Student: What surface of the copper resistance protein CopC does this 63-residue minibinder cover?

Target, from Alphaproteobacteria: MLKSLIVAFSLLAAGPALAQHAHGAQKGPNGGPLEDVAGVHAELVVSGETLTFHVVDEAGKPVDTAGFTGSAMLASGADRKTIQLTAGGQTLAGTAPSTIVKGTAVTLLIKTPAGKSGQAKFTTP

Starting binder: SDEEDEDIKVEILIKMMKYGNKLKDDDDRKEAEEFIEEVMESDPEGYEEIYEKFEKFIKEKLA

This is the structural model for those sequences.
Amino acid sequence: MLKSLIVAFSLLAAGPALAQHAHGAQKGPNGGPLEDVAGVHAELVVSGETLTFHVVDEAGKPVDTAGFTGSAMLASGADRKTIQLTAGGQTLAGTAPSTIVKGTAVTLLIKTPAGKSGQAKFTTP
Amino acid sequence: SDEEDEDIKVEILIKMMKYGNKLKDDDDRKEAEEFIEEVMESDPEGYEEIYEKFEKFIKEKLA
């Protein structure tokens, strides 16, 4: 009995299994955590005080964020900060009032031009 | 439904953060953040009441 025969197990179940597969373990092309939100995928990248969300569709193609509305709430211990996000072509980005530390909980809130809203939760790397 | 409740929550939170960020006083900004946190911790039945209180607060401060 060889366990390597399990490798023939194919992806025969399409559909909702993709949402489960995106859970917590998904990384985007820039190495940041990737989450489903409002019908798109958002990848979080943090650099100093800057919070950047790279937005792609379900096929992984960059999405023009013109017309998106976005906000982020950052929580570290009892400290809470909210920031507005600005569209940057294929990103939503904003600046925190201070350096964003590792392990900060981030809640992304977005509304698309089509009127779809959603939230996604991240932990900063 | 959970999806409809989530949409309402997100809409309310985005609006609260947008208007709260216009406040210049530190104590007022803290109060706006407390409203936001109250929505985050509330059951869906409470969203409208919390938002109405926030609107009254924000109109008095931004008038």

Tutor: Its first two helices lie across beta strands carrying the target's Met73, Thr82, Leu109 and Ser117. All structures and binding outcomes here come from computation, not measurement.

Student: The first mutant changes the binder by Ile14Leu, Ile36Val and Met40Leu. What happens?

Tutor: Ile14 rests against target Leu109 and Ile110, Ile36 grazes Met73 and Thr82, and Met40 meets Met73. Predicted binding is stronger, making this the current lead. Leu14 reaches target Thr69, Gly70 and Ser71 while keeping Leu109; Val36 and Leu40 stay by Met73. Binder Asp7 and Glu33 gain hydrogen bonds. Leucine's branching may fit better, but no change is tested alone.

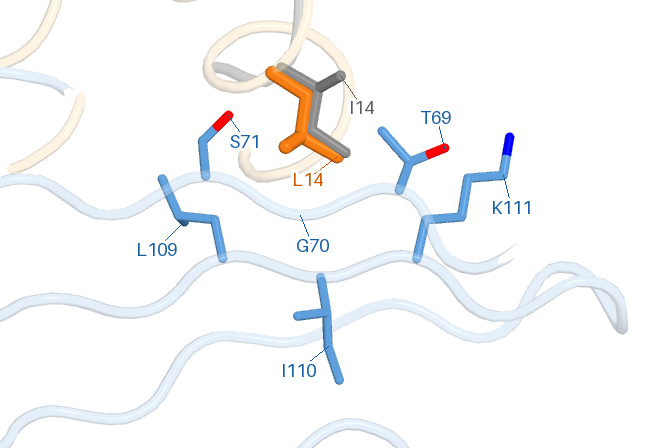
Ile14Leu overlaid near target Thr69, Ser71 and Leu109, with the old side chain gray, the new orange and target residues blue. The close-ups each come from a single predicted structure, whose polar contacts are dashed; some don't hold up in repeat predictions, and the text doesn't count them.

Student: What about Lys18His, Val36Trp and Glu41Thr?

Tutor: Lys18 brushes target Gln84, Val36 brushes Met73, and Glu41 has no stable partner. The result is a predicted loss, with no reliable placement of the binder. Tryptophan may be too bulky there, though the other changes could contribute.

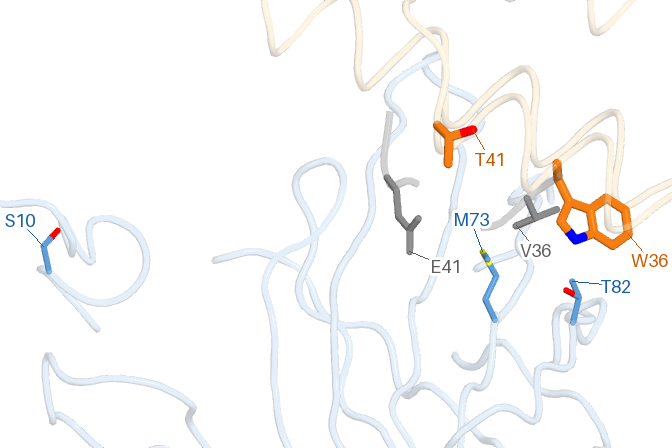
Val36Trp and Glu41Thr, with target Met73 and Thr82.

Student: And Glu41Asn with Lys53Gly?

Tutor: Neither original residue consistently touches the target. Predicted binding is about the same, so the current lead stays. The replacements make no lasting contact either, which may explain the tolerance.

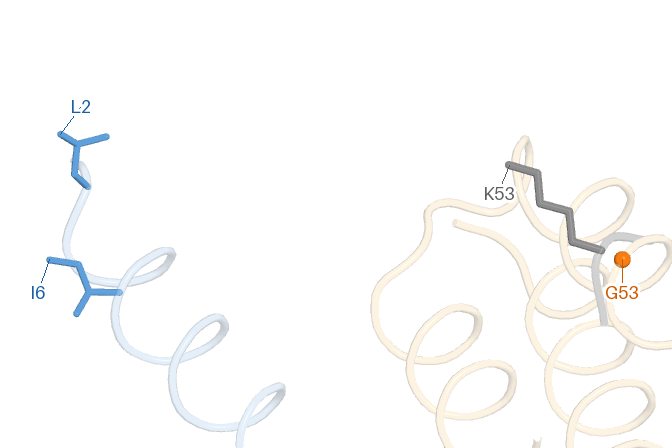
Lys53Gly, with target Leu2 and Ile6.

Student: What does Asp43Met do?

Tutor: Asp43 sits in a loop without steady target contact. The modelled interface improves, and the change is kept. Met43 also lacks a partner, while binder Met17 now meets target Ala72. The contacts don't directly explain this gain.

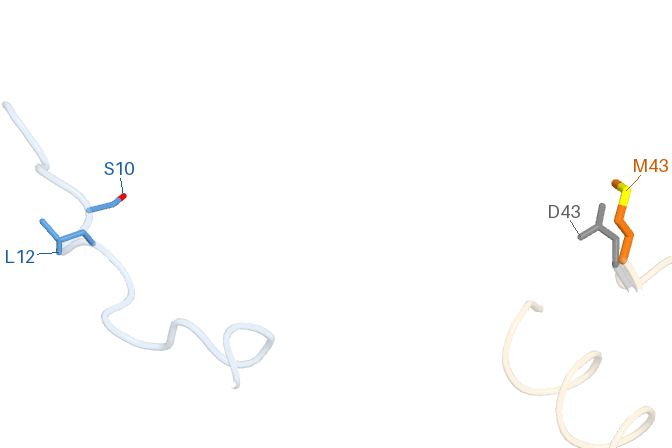
Asp43Met, with target Ser10 and Leu12.

Student: How does Asn21Asp fare?

Tutor: Asn21, in the first helix, hydrogen-bonds to target Thr82 and lies against Gln84. Predicted binding is essentially unchanged, and asparagine stays. Aspartate keeps the Gln84 contact but loses the bond, while binder Met17 leaves target Ala72 and Met73. That hydrogen bond appears dispensable.

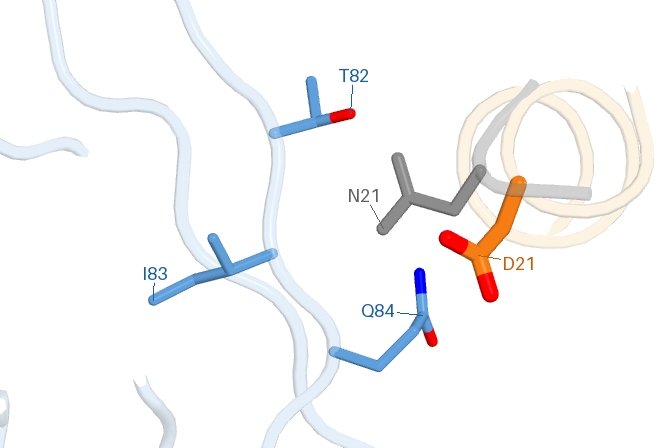
Asn21Asp beside target Thr82 and Gln84.

Student: What follows from Glu34Ile and Leu40Phe?

Tutor: In the second helix, Glu34 has no regular partner and Leu40 leans on target Met73. There is a large predicted loss. Ile34 still has no partner, and Phe40 leaves Met73, only skimming target Thr107, Gln119 and Lys121. The rigid ring may not fit where leucine does, though its effect isn't isolated.

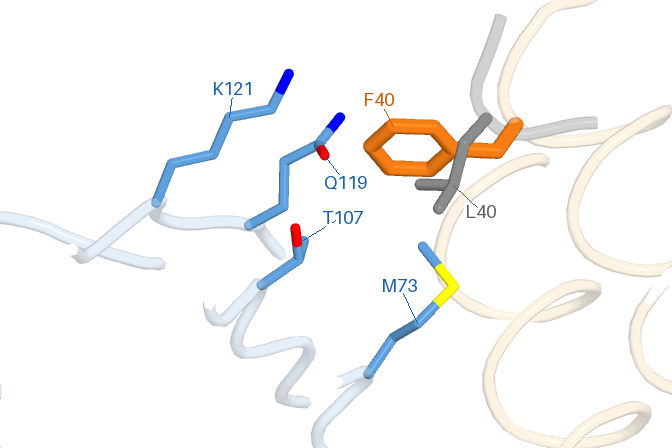
Leu40Phe, with target Met73, Thr107, Gln119 and Lys121.

Student: And Asp7Glu with Val39Leu?

Tutor: Asp7 only grazes target Ser117, and Val39 makes no stable contact. This mutant brings a predicted gain and becomes the current lead. Glu7 settles against Ser117, binder Glu11 regains its starting hydrogen bond to that serine, and Leu39 stays off the interface. Glutamate's extra reach may help, as might leucine's preference for helices.

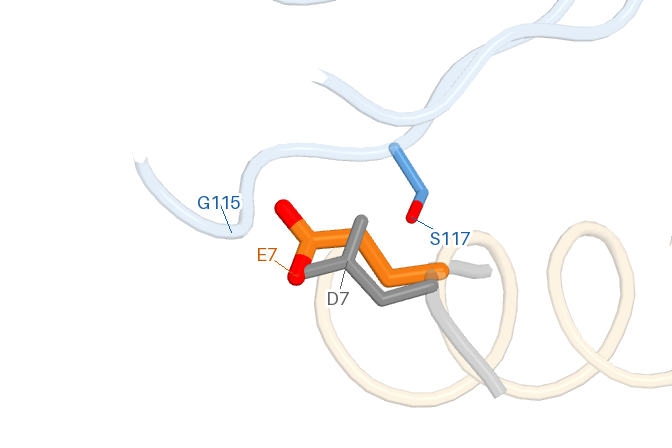
Asp7Glu near target Gly115 and Ser117.

Student: What about Lys18Tyr, Asn21Ser and Glu33Pro?

Tutor: Lys18 brushes target Gln84. Asn21 and Glu33 both hydrogen-bond to target Thr82, and touch Gln84 and Lys81 respectively. Predicted binding is weaker. Tyr18 and Ser21 remain by Gln84, and Pro33 meets Arg80 and Thr82, but those hydrogen bonds vanish. Proline is a plausible cause, since it lacks a polar side chain and can distort helices.

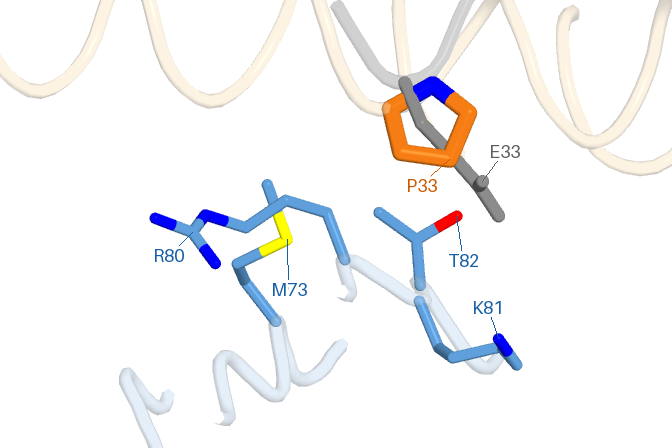
Glu33Pro beside target Arg80, Lys81 and Thr82.

Student: How about Val10Trp with Glu11Lys?

Tutor: Val10 nestles among target Leu109, Ser117, Gly118 and Gln119. Glu11 bonds to Ser117 and forms a salt bridge with Lys111. The modelled interface deteriorates sharply, and no dependable binding position emerges. Tryptophan probably crowds a small space, while lysine would face another positive charge; either could be responsible.

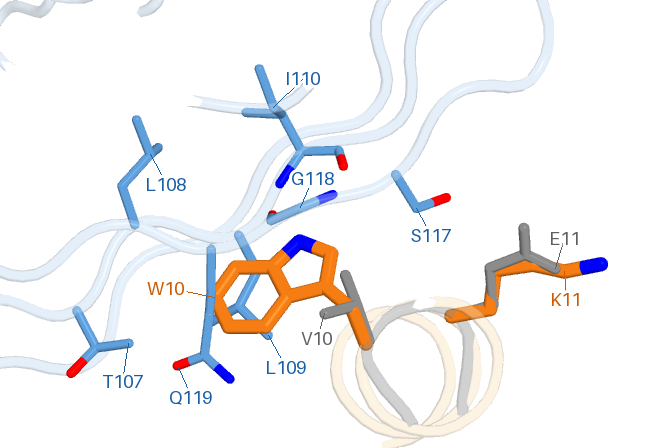
Val10Trp and Glu11Lys superimposed on the earlier pose, near target Leu109, Ser117 and Gly118.

Student: What happens with Glu6Asp and Met17Glu?

Tutor: Glu6 hydrogen-bonds to target Gln119. Met17 spans target Ser71, Ala72, Met73, Thr82 and Leu109, with its backbone bonded to Gln84. Predicted binding is far weaker, leaving the new contacts uncertain. Burying a charge in methionine's largely nonpolar spot is likely costly, and the shorter Asp6 might also miss its partner.

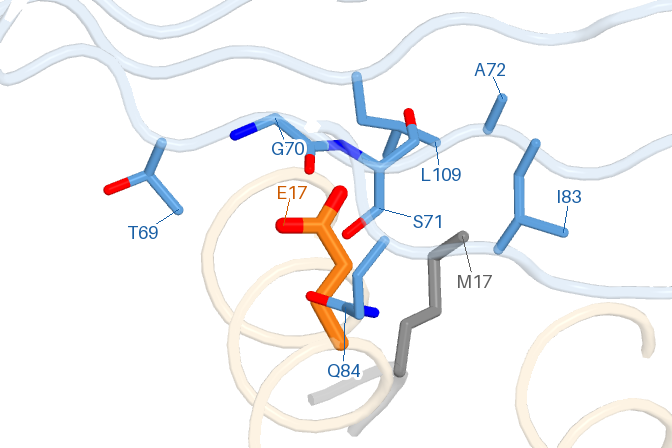
Met17Glu laid onto the earlier pose, near target Ser71, Ala72 and Leu109.

Student: And Val10Gln alone?

Tutor: Valine, again, lies between target Leu109 and the strand around Gly118. The predicted loss is large, and the binder cannot be placed with confidence. This single change suggests the site needs a compact hydrophobic group, which neither glutamine nor tryptophan supplies.

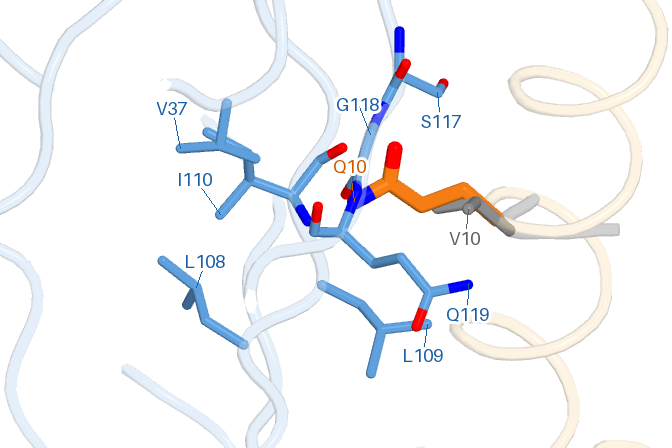
Val10Gln overlaid on the earlier pose, with target Leu109, Gly118 and Gln119.

Student: What do Glu7Lys, Leu14Met and Glu33His do?

Tutor: Glu7 touches target Ser117, Leu14 bridges the Thr69 and Leu109 strands, and Glu33 bonds to Thr82's side chain and backbone. Predicted binding is much weaker. Lys7 adds a bond to target Gly115's backbone, Met14 trades Gly70 and Ser71 for Lys111, and His33 loses the backbone bond. Binder Glu6 and Glu11 lose hydrogen bonds too, suggesting that the changes together shift the first helix.

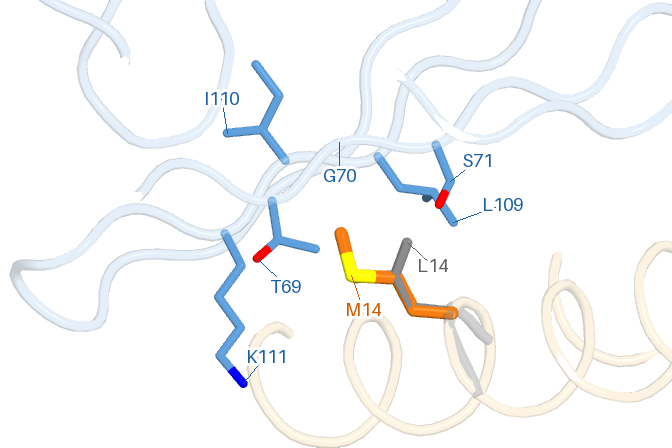
Leu14Met in overlay, with target Thr69, Gly70, Ser71 and Lys111.

Student: What if Glu33His comes with Glu7Ser instead?

Tutor: The glutamates start with those same partners, target Ser117 for Glu7 and Lys81 and Thr82 for Glu33. The modelled interface deteriorates greatly. Ser7 hardly reaches the target, and His33 again bonds only to Thr82's side chain. Binder Met17 also loses its bond to target Gln84. Histidine may substitute poorly for a carboxylate, but both mutants also remove Glu7.

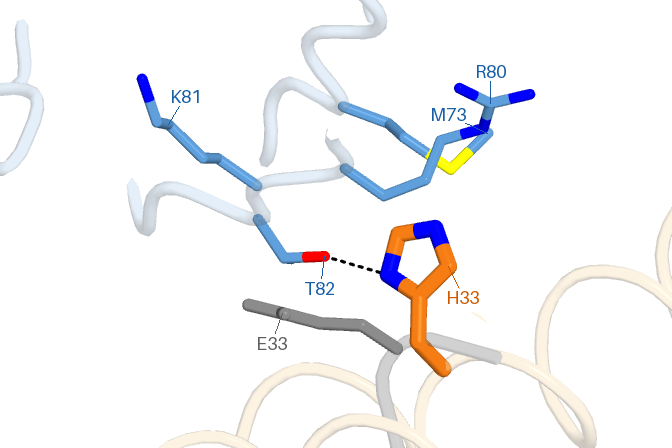
Glu33His near target Arg80, Lys81 and Thr82.

Student: And Glu6Asn with Glu37Pro?

Tutor: Glu6 bonds to target Gln119, while Glu37 touches Met73 and forms a salt bridge with Arg80. A large predicted loss follows, with no trustworthy arrangement of the complex. Proline removes the charge and may bend the second helix, though Asn6 could share the blame.

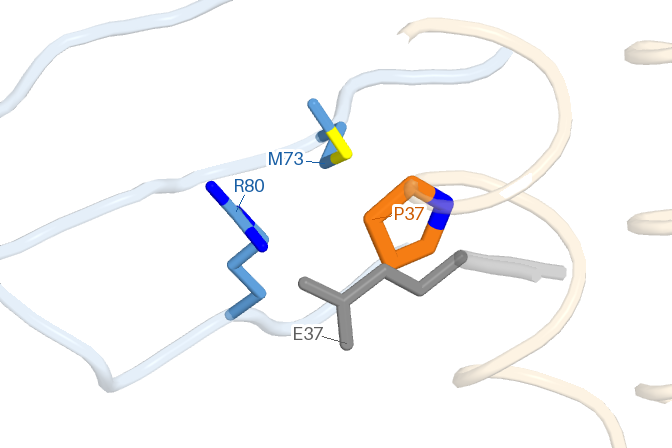
Glu37Pro beside target Met73 and Arg80.

Student: How do Glu11Asp and Asn21Ala fare?

Tutor: Glu11 pairs with target Lys111 and Ser117, and Asn21 with Thr82 and Gln84. Predicted binding is stronger, so both changes enter the current lead. Asp11 preserves the salt bridge and hydrogen bond. Ala21 keeps only Gln84, again suggesting that this position's bonding to Thr82 is optional. Alanine may stabilize the helix, or the shorter acid may fit better; the contacts don't settle it.

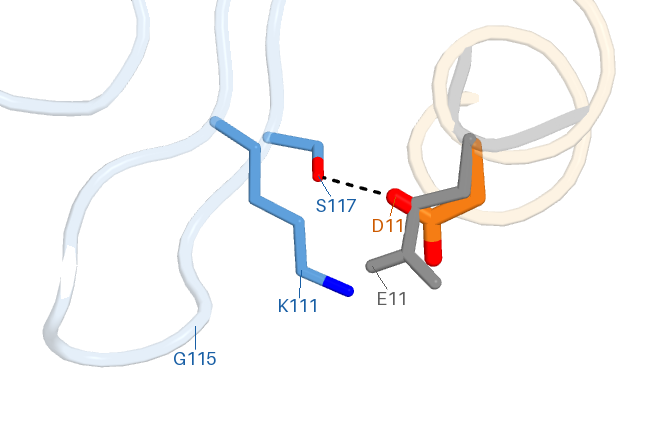
Glu11Asp with target Lys111 and Ser117.

Student: What does Leu13Ala do?

Tutor: Leu13 presses against target Leu109. This is a predicted loss, so leucine stays. Ala13 scarcely reaches Leu109, and contacts gained elsewhere apparently don't compensate for the lost hydrophobic packing.

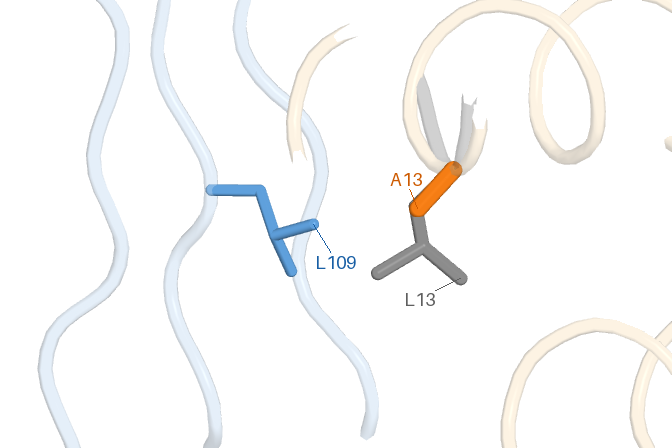
Leu13Ala beside target Leu109.

Student: Which design is best overall?

Tutor: The one carrying Asp7Glu, Glu11Asp, Ile14Leu, Asn21Ala, Ile36Val, Val39Leu, Met40Leu and Asp43Met. Its interface is confidently modelled, and its predicted binding is far stronger than the starting binder's.

Final binder: SDEEDEEIKVDILLKMMKYGAKLKDDDDRKEAEEFVEELLESMPEGYEEIYEKFEKFIKEKLA

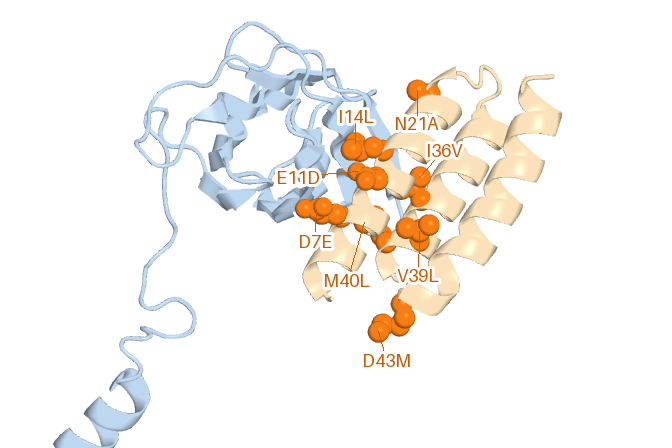
The final complex, with the target pale blue, the binder pale orange and changed side chains as orange spheres.

Student: So what does this target want from a binder?

Tutor: The predictions favor a hydrophobic face on the first helix, with compact Val10, Leu13, Leu14 and Met17 surrounding target Leu109. Acidic binder residues border it: Glu6 meets target Gln119, Glu7 meets Ser117, and Asp11 pairs with Lys111. Alanine suffices at binder position 21.

On the second helix, they favor Glu33 bonding to target Thr82, Glu37 pairing with target Arg80, and modest aliphatic side chains at positions 36 and 40.

The clearest things to avoid are a longer polar residue at binder position 10 and trimming Leu13 to alanine. Combined changes also argue, less directly, against aromatic bulk at 10, 36 or 40, charge at 17, positive charge at 7 or 11, histidine at 33, and proline in the second helix.